Designing an antibody Fv against ribosomal protein uL29

The site on this target, the large ribosomal subunit protein uL29 from Planctomycetota, poses a problem of charge. It is mostly helical, with arginines and lysines interspersed among acidic residues and little hydrophobic surface. A binder must compensate these polar groups for the water it displaces.

Target sequence: MKTKELRDLTDDDLQQILDDTCRRLFELRVQAQAERLDAPSELLRSRKLIARIKTVQREKELAHGTVAETNDDESVATAVENGGQE

Starting Fv: VH: EVQLVESGGGLVKPGGSLRLSCAASGFTFNVFWMHWVRQTPEKRLEWVATINVLGNKKYFPDSVKGRFTISRDNAKNSLYLQMNSLRAEDTAVYYCARDDDFDKDDDTFVLDVWGQGTTVTVSS VL: DIVMTQTPLSLSVTPGQPASISCKSSQRLLESNGYISLNWYLQKPGQSPQLLIYYKKFRASGVPDRFSGSGSGTDFTLKISRVEAEDVGVYYCMQSIDNRLTFGGGTKVEIK

Backbone model:
Amino acid sequence: MKTKELRDLTDDDLQQILDDTCRRLFELRVQAQAERLDAPSELLRSRKLIARIKTVQREKELAHGTVAETNDDESVATAVENGGQE
Amino acid sequence: EVQLVESGGGLVKPGGSLRLSCAASGFTFNVFWMHWVRQTPEKRLEWVATINVLGNKKYFPDSVKGRFTISRDNAKNSLYLQMNSLRAEDTAVYYCARDDDFDKDDDTFVLDVWGQGTTVTVSS
Amino acid sequence: DIVMTQTPLSLSVTPGQPASISCKSSQRLLESNGYISLNWYLQKPGQSPQLLIYYKKFRASGVPDRFSGSGSGTDFTLKISRVEAEDVGVYYCMQSIDNRLTFGGGTKVEIK
């Protein structure tokens, strides 16, 4: 998942990906202790992604607070449409 | 271990349909772009489909566009390829592949993990 | 559509000798984010393809340093400085510009 993708997600989608990734990471840790997972780079990769998601969530929280105080249209310009064409 | 396992291949008549599955394990499937690539009997590799992490962006070559669709179920760690209106030239070994370009902000792909493949034969 | 042309189609190499495989694109491969999206894959006999080189010159994890990639514009090269028996297989180049992927036709490497 690319950093630019994270910023284009809705707050709900971003939270859903965070929750799913955390659950999957826990499952991988349990599997590694009990079974045959010996890929520590995959665990590290997932931890780094969780940190990036949390950073983007904080950025969005700050932007929402800024947008709520300024009452201008600049927040609409940053709400980039993902779909456009089918 | 990081693993991709394809299934659902078989013999089908021209004009028929087939659904391939790819089961992922050993990594956080839900945050990777995924691909289907096929290998023809002549040993040429041909890209077939690409899907993003949410499944809301999908890409296909003109040769299969409109006939094939790609989907994923992140809760089941599974990737799918629905193939409709099959033709003899669709005969190939079909691989699923993981994209390893999640830390880069571009539209390029690196297929770092491949499955073992499943064989599709389209013949009268 | 970008066409990727590989030469030679096959290559017979004495163990310990160098090998060189060419991949040419039908148009310039533009850098994306400062990188050229040109990858190399190896398919050993009876196996699936595996990543060897990505972004023209970077070796995938576990790939020995006898493998190197180079090139620019439309001309790209994979070099094996000293071919070993485990290097036998079919080598493919791939480009991925604008969310489209195309492979070269493959180069079979074998030991004589």

All structures and outcomes here are computed predictions, with no experimental check. Residues are numbered sequentially along each chain, not by an antibody scheme. Each variant is compared with the reference, the best design so far. Initially this is the starting Fv, which has no reliably modelled position on the target.

1. Swap in heavy-chain Phe32 to Glu and Lys104 to Pro, and the Fv ends up a stronger predicted binder. It now settles on the target. Glu32, in CDR-H1, forms a salt bridge with target Arg45, while Pro104, in CDR-H3, rests against target Arg52 and shares a backbone hydrogen bond with target Thr3. Adding an acid and removing a base plausibly suits these arginines, though neither replacement can be credited alone. Both carry forward.

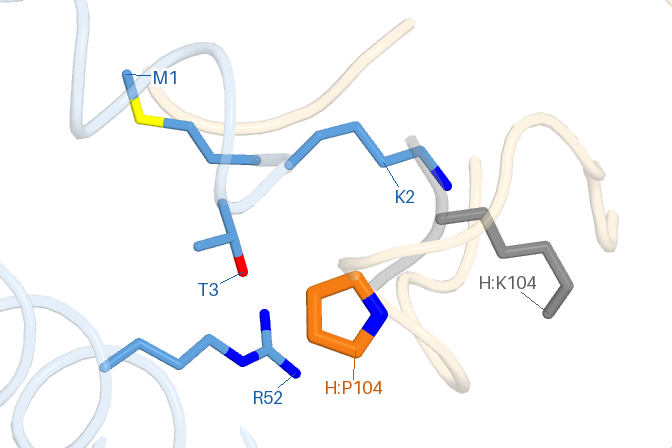
Heavy-chain Lys104 to Pro, with the old side chain gray, the new one orange, and target Met1, Lys2, Thr3 and Arg52 blue. Dashes in these pictures mark polar contacts in a single prediction; some don't hold up in repeat predictions, and the text doesn't count them.

2. For heavy-chain Pro104 to Ser, the predicted call is little change in binding. Serine keeps the backbone bond to target Thr3 and the contact with target Arg52. It also packs against Thr3 and adds a hydrogen bond to it, but heavy-chain Asp105 loses its own bond to that threonine, so gain and loss may cancel. The reference keeps Pro104.

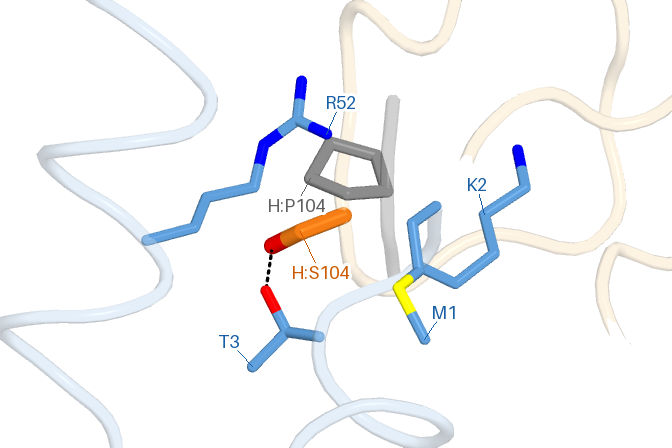
Heavy-chain Pro104 to Ser, beside target Met1, Lys2, Thr3 and Arg52.

3. Bearing heavy-chain Val31 to Trp, the Fv is predicted to bind with about the same strength. This CDR-H1 valine touches target Met1 and Leu49 and bonds to the Met1 backbone. The larger indole preserves all this and reaches target Ile17, Asp20 and Thr21, while heavy-chain Phe109 gains contact with target Lys2. Heavy-chain Pro104, however, loses its backbone bond to target Thr3, perhaps offsetting the extra packing. Val31 stays.

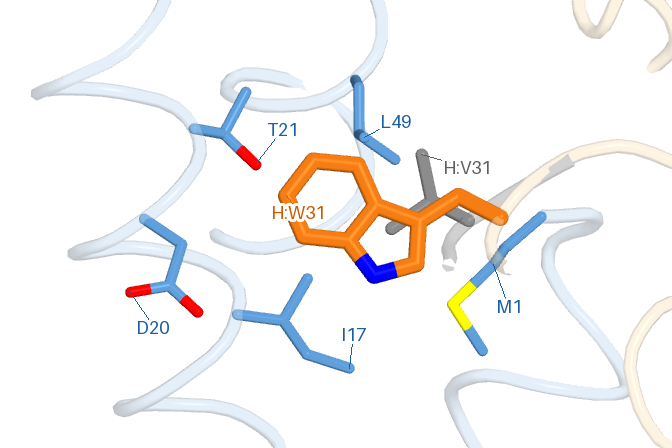
Heavy-chain Val31 to Trp, with target Met1, Ile17, Asp20, Thr21 and Leu49.

4. Heavy-chain Val31 to Trp with Arg98 to Glu is predicted, relative to the reference, to be detrimental to binding. The Fv can no longer be placed reliably. In the reference, Arg98 of CDR-H3 pairs with target Glu42 and lies against target Arg45 despite their like charges. Since Trp31 alone is tolerated, suspicion falls on Glu98, which would put an acid opposite an acid. Neither is kept.

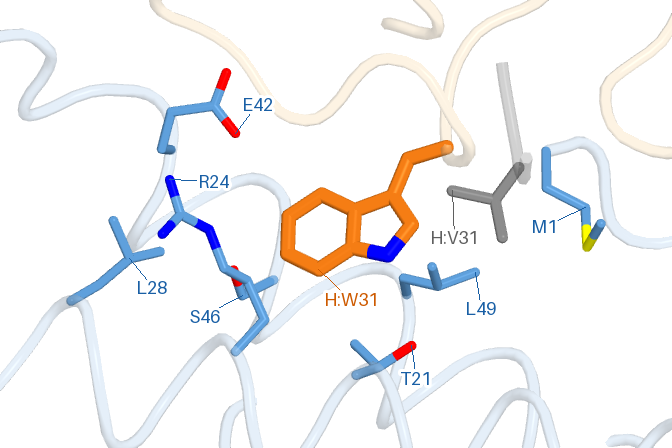
Heavy-chain Val31 to Trp, amid target residues including Met1, Thr21, Arg24 and Leu49.

5. Heavy-chain Asp100 to Glu with Asp112 to Trp: unfavorable for predicted binding. Both CDR-H3 aspartates form salt bridges with target Arg45 in the reference, and the variant has no dependable bound arrangement. Glutamate keeps the charge at greater reach, whereas tryptophan trades it for bulk. Either could disturb the pairing, and both aspartates stay.

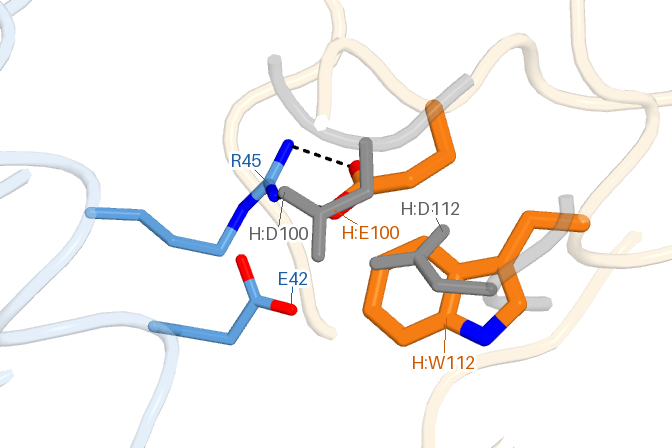
Heavy-chain Asp100 to Glu and Asp112 to Trp, near target Glu42 and Arg45.

6. Swap in heavy-chain Glu32 to Asn and Arg98 to Glu, and the Fv ends up a weaker predicted binder. Its placement becomes uncertain. Neutral asparagine cannot reproduce the salt bridge to target Arg45, and glutamate reverses the charge facing target Glu42. Losing these complementary pairs is a likely cause, with the share of each unknown. The reference stands.

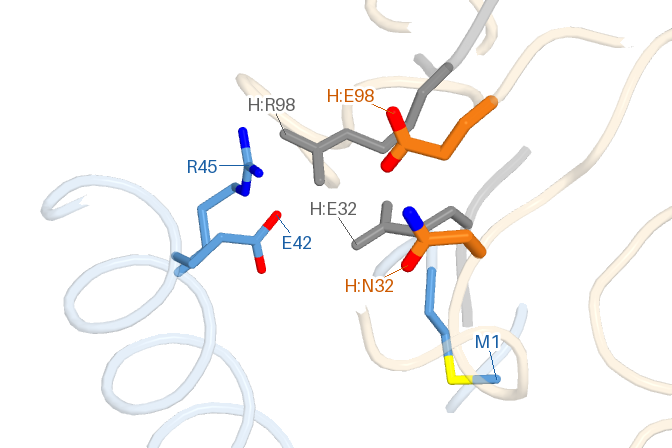
Heavy-chain Glu32 to Asn and Arg98 to Glu, with target Met1, Glu42 and Arg45.

7. For heavy-chain Val31 to Tyr with Arg98 to Trp, the predicted call is reduced binding. No trustworthy complex emerges. Tyrosine adds bulk where valine meets target Met1 and Leu49, and tryptophan has no charge to offer target Glu42. Position 31 has already accepted a large ring, so losing Arg98 seems the likelier cause, although Tyr31 is untested alone. Both are discarded.

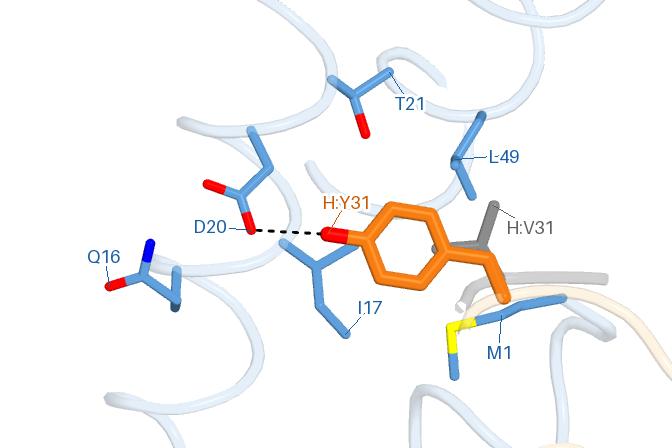
Heavy-chain Val31 to Tyr, with target Met1, Gln16, Ile17, Asp20, Thr21 and Leu49.

8. Bearing heavy-chain Gly26 to Gln, the Fv has essentially unchanged predicted affinity. This CDR-H1 position hydrogen-bonds to target Arg24 through its backbone both before and after, and the added side chain finds no partner. The reference retains glycine.

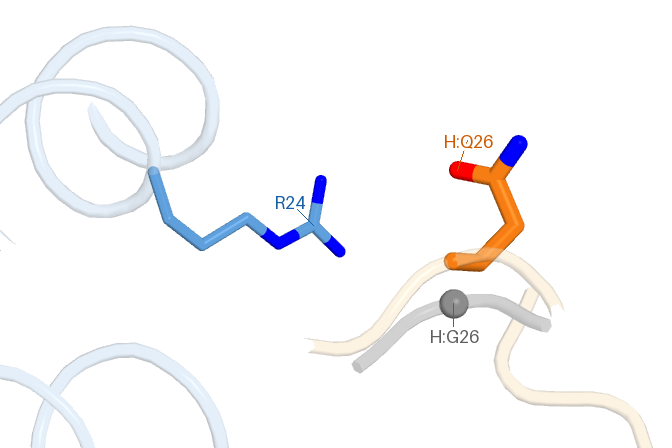
Heavy-chain Gly26 to Gln, beside target Arg24.

9. Heavy-chain Thr28 to Leu is expected, relative to the reference, to benefit binding. The CDR-H1 threonine only grazes target Arg24, whereas leucine lies against target Asp20, Thr21 and Arg24. Even polar residues have carbon-rich portions, and the longer nonpolar side chain probably covers them better. Leu28 joins the reference.

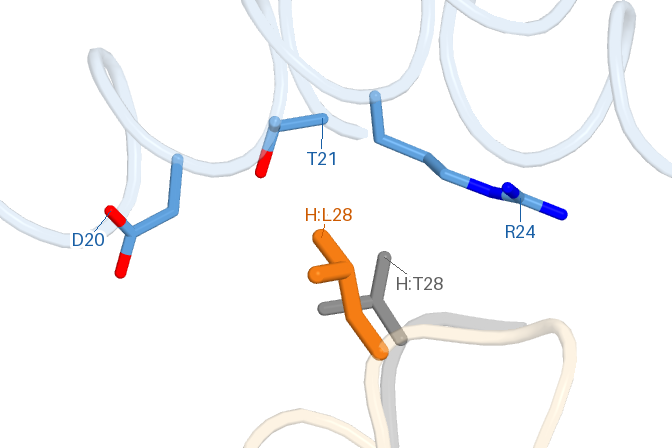
Heavy-chain Thr28 to Leu, with target Asp20, Thr21 and Arg24.

10. Heavy-chain Phe27 to Arg: strongly unfavorable for predicted binding. The phenylalanine merely brushes target Arg24 and Glu42, and arginine finds no lasting partner, yet the Fv shifts. Heavy-chain Gly26 loses its bond to target Arg24, and heavy-chain Leu28 and Val31 lose their packing against target Thr21 and Met1, respectively. New contact between heavy-chain Asp100 and target Arg45 does not compensate. The ring may support the shape of CDR-H1, and it stays.

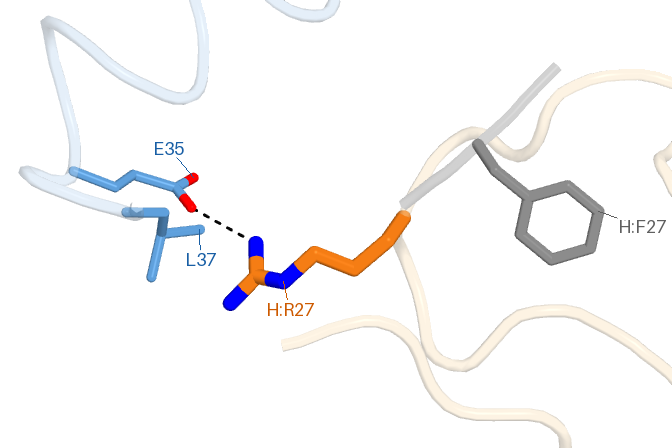
Heavy-chain Phe27 to Arg, with the old binder laid onto the new pose and target Glu35 and Leu37 drawn.

11. Swap in heavy-chain Asn52 to Arg, and predicted binding ends up weaker. The CDR-H2 asparagine hydrogen-bonds to target Glu5. Arginine only leans on that glutamate and brings positive charge close to target Lys4, a plausible penalty. Elsewhere, heavy-chain Lys57 no longer crowds target Lys4, but heavy-chain Asp101 loses its salt bridge to target Lys2, and heavy-chain Glu1 approaches the like-charged target Asp38. Asn52 is retained.

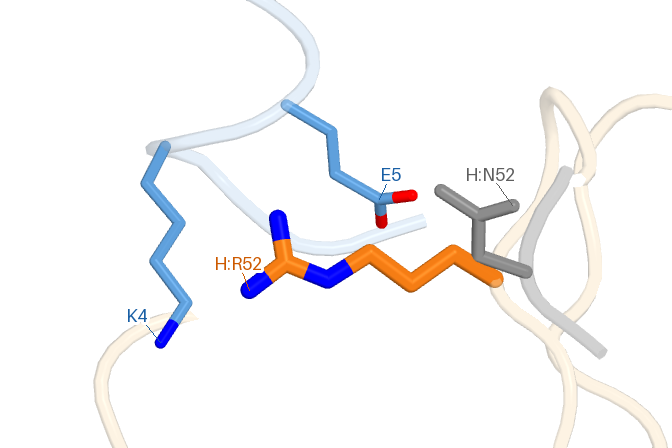
Heavy-chain Asn52 to Arg, beside target Lys4 and Glu5.

12. For heavy-chain Glu32 to Phe with Asp101 to Pro, the predicted call is greatly reduced binding. Glu32's salt bridge to target Arg45 disappears, as do Asp101's bridge to target Lys2 and its packing and hydrogen bond with target Met1. Neither new residue holds a contact. The Fv moves, separating heavy-chain Val2 and Arg98 from target Glu42, although heavy-chain Asp105 gains a bond to the target Thr3 backbone. Lost charge or a proline-constrained CDR-H3 could be responsible. The reference is unchanged.

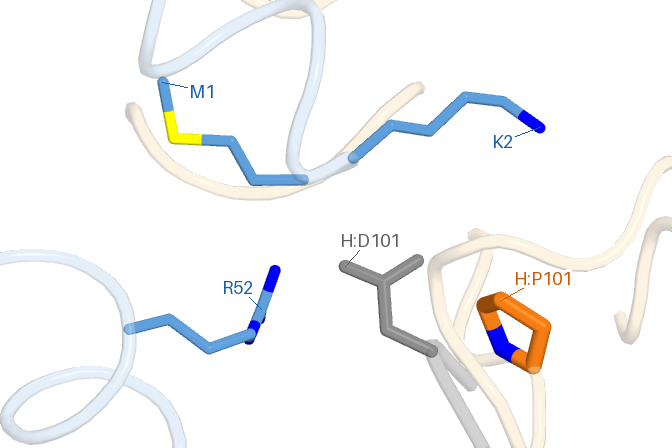
Heavy-chain Asp101 to Pro, with target Met1, Lys2 and Arg52.

13. Bearing heavy-chain Arg98 to Tyr and Pro104 to Asp, the Fv is predicted to bind far less strongly. It has no well-defined position on the target. Tyrosine cannot form the salt bridge to target Glu42, and aspartate removes the ring lying against target Arg52. The result fits the other variants lacking Arg98, but Asp104 may contribute. Neither carries forward.

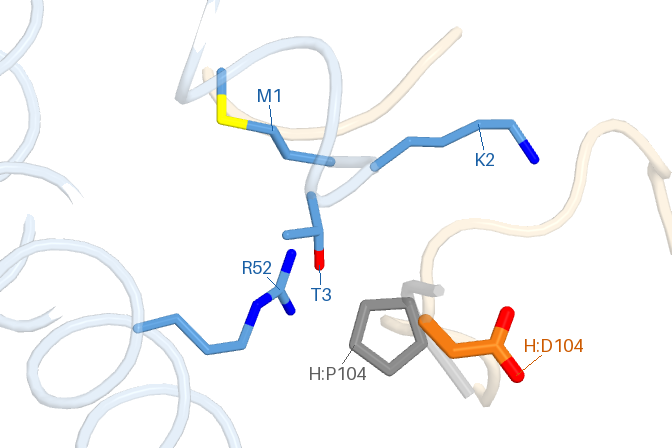
Heavy-chain Pro104 to Asp, with target Met1, Lys2, Thr3 and Arg52.

14. Heavy-chain Leu54 to Arg with Asp101 to Asn is expected to benefit binding. Position 54, in CDR-H2, has no persistent target contact with either side chain. Asn101 keeps the packing against target Met1 and the hydrogen bond to its backbone, but gives up the salt bridge to target Lys2, which gains a bond to the backbone of heavy-chain Asp103. These contacts do not clearly explain the gain or show which replacement supplies it. Both enter the reference.

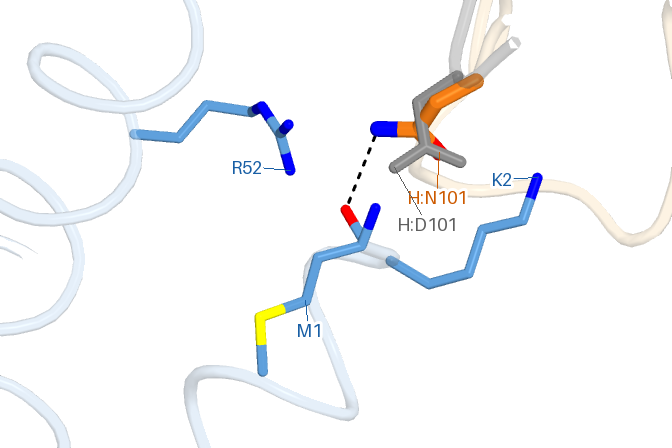
Heavy-chain Asp101 to Asn, with target Met1, Lys2 and Arg52.

15. Heavy-chain Asp107 to Gly: unfavorable for predicted binding. This CDR-H3 aspartate forms a salt bridge with target Lys4, while glycine only skims target Lys2. A new backbone bond from heavy-chain Asp99 to target Arg45 apparently fails to replace the charge pair, and glycine may also loosen the loop. Asp107 stays.

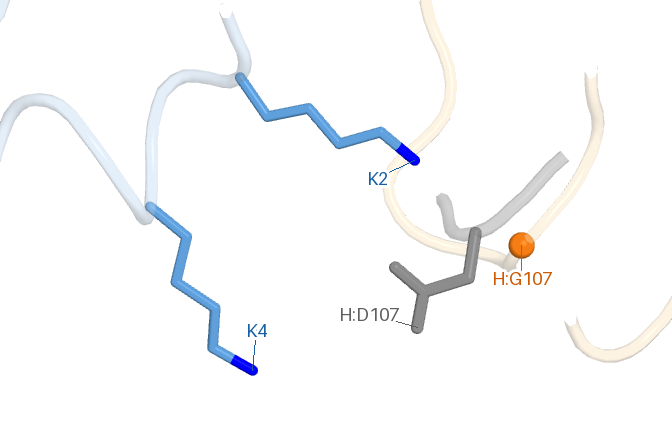
Heavy-chain Asp107 to Gly, near target Lys2 and Lys4.

The best design is variant 14, carrying heavy-chain Thr28 to Leu, Phe32 to Glu, Leu54 to Arg, Asp101 to Asn and Lys104 to Pro. It is predicted to bind far better than the starting Fv, with moderate confidence in an interface that involves no light-chain residues.

Final Fv: VH: EVQLVESGGGLVKPGGSLRLSCAASGFLFNVEWMHWVRQTPEKRLEWVATINVRGNKKYFPDSVKGRFTISRDNAKNSLYLQMNSLRAEDTAVYYCARDDNFDPDDDTFVLDVWGQGTTVTVSS VL: DIVMTQTPLSLSVTPGQPASISCKSSQRLLESNGYISLNWYLQKPGQSPQLLIYYKKFRASGVPDRFSGSGSGTDFTLKISRVEAEDVGVYYCMQSIDNRLTFGGGTKVEIK

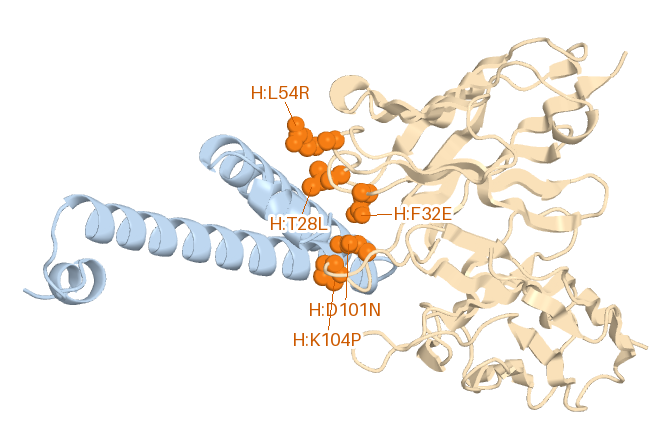
The final complex, with the target pale blue, the binder pale orange and side chains that differ from the start as orange spheres.

The predictions favor locally matched charges: acids at heavy-chain 32, 100 and 112 around target Arg45, an acid at heavy-chain 107 for target Lys4, and heavy-chain Arg98 opposite target Glu42. Of these, only position 107 is tested alone. They also favor leucine at heavy-chain 28 against target Thr21 and Arg24, a small neutral hydrogen-bonding group at heavy-chain 52 for target Glu5, and keeping heavy-chain Phe27.

Near the target's N-terminus, where many bonds involve backbone, there is more latitude. Heavy-chain 31 accepts valine or tryptophan, 104 accepts proline or serine, and 101 can be a neutral amide, at least alongside heavy-chain Arg54. The predictions disfavor arginine at heavy-chain 27 or 52, and disturbing the charged partners of target Lys4, Glu42 and Arg45.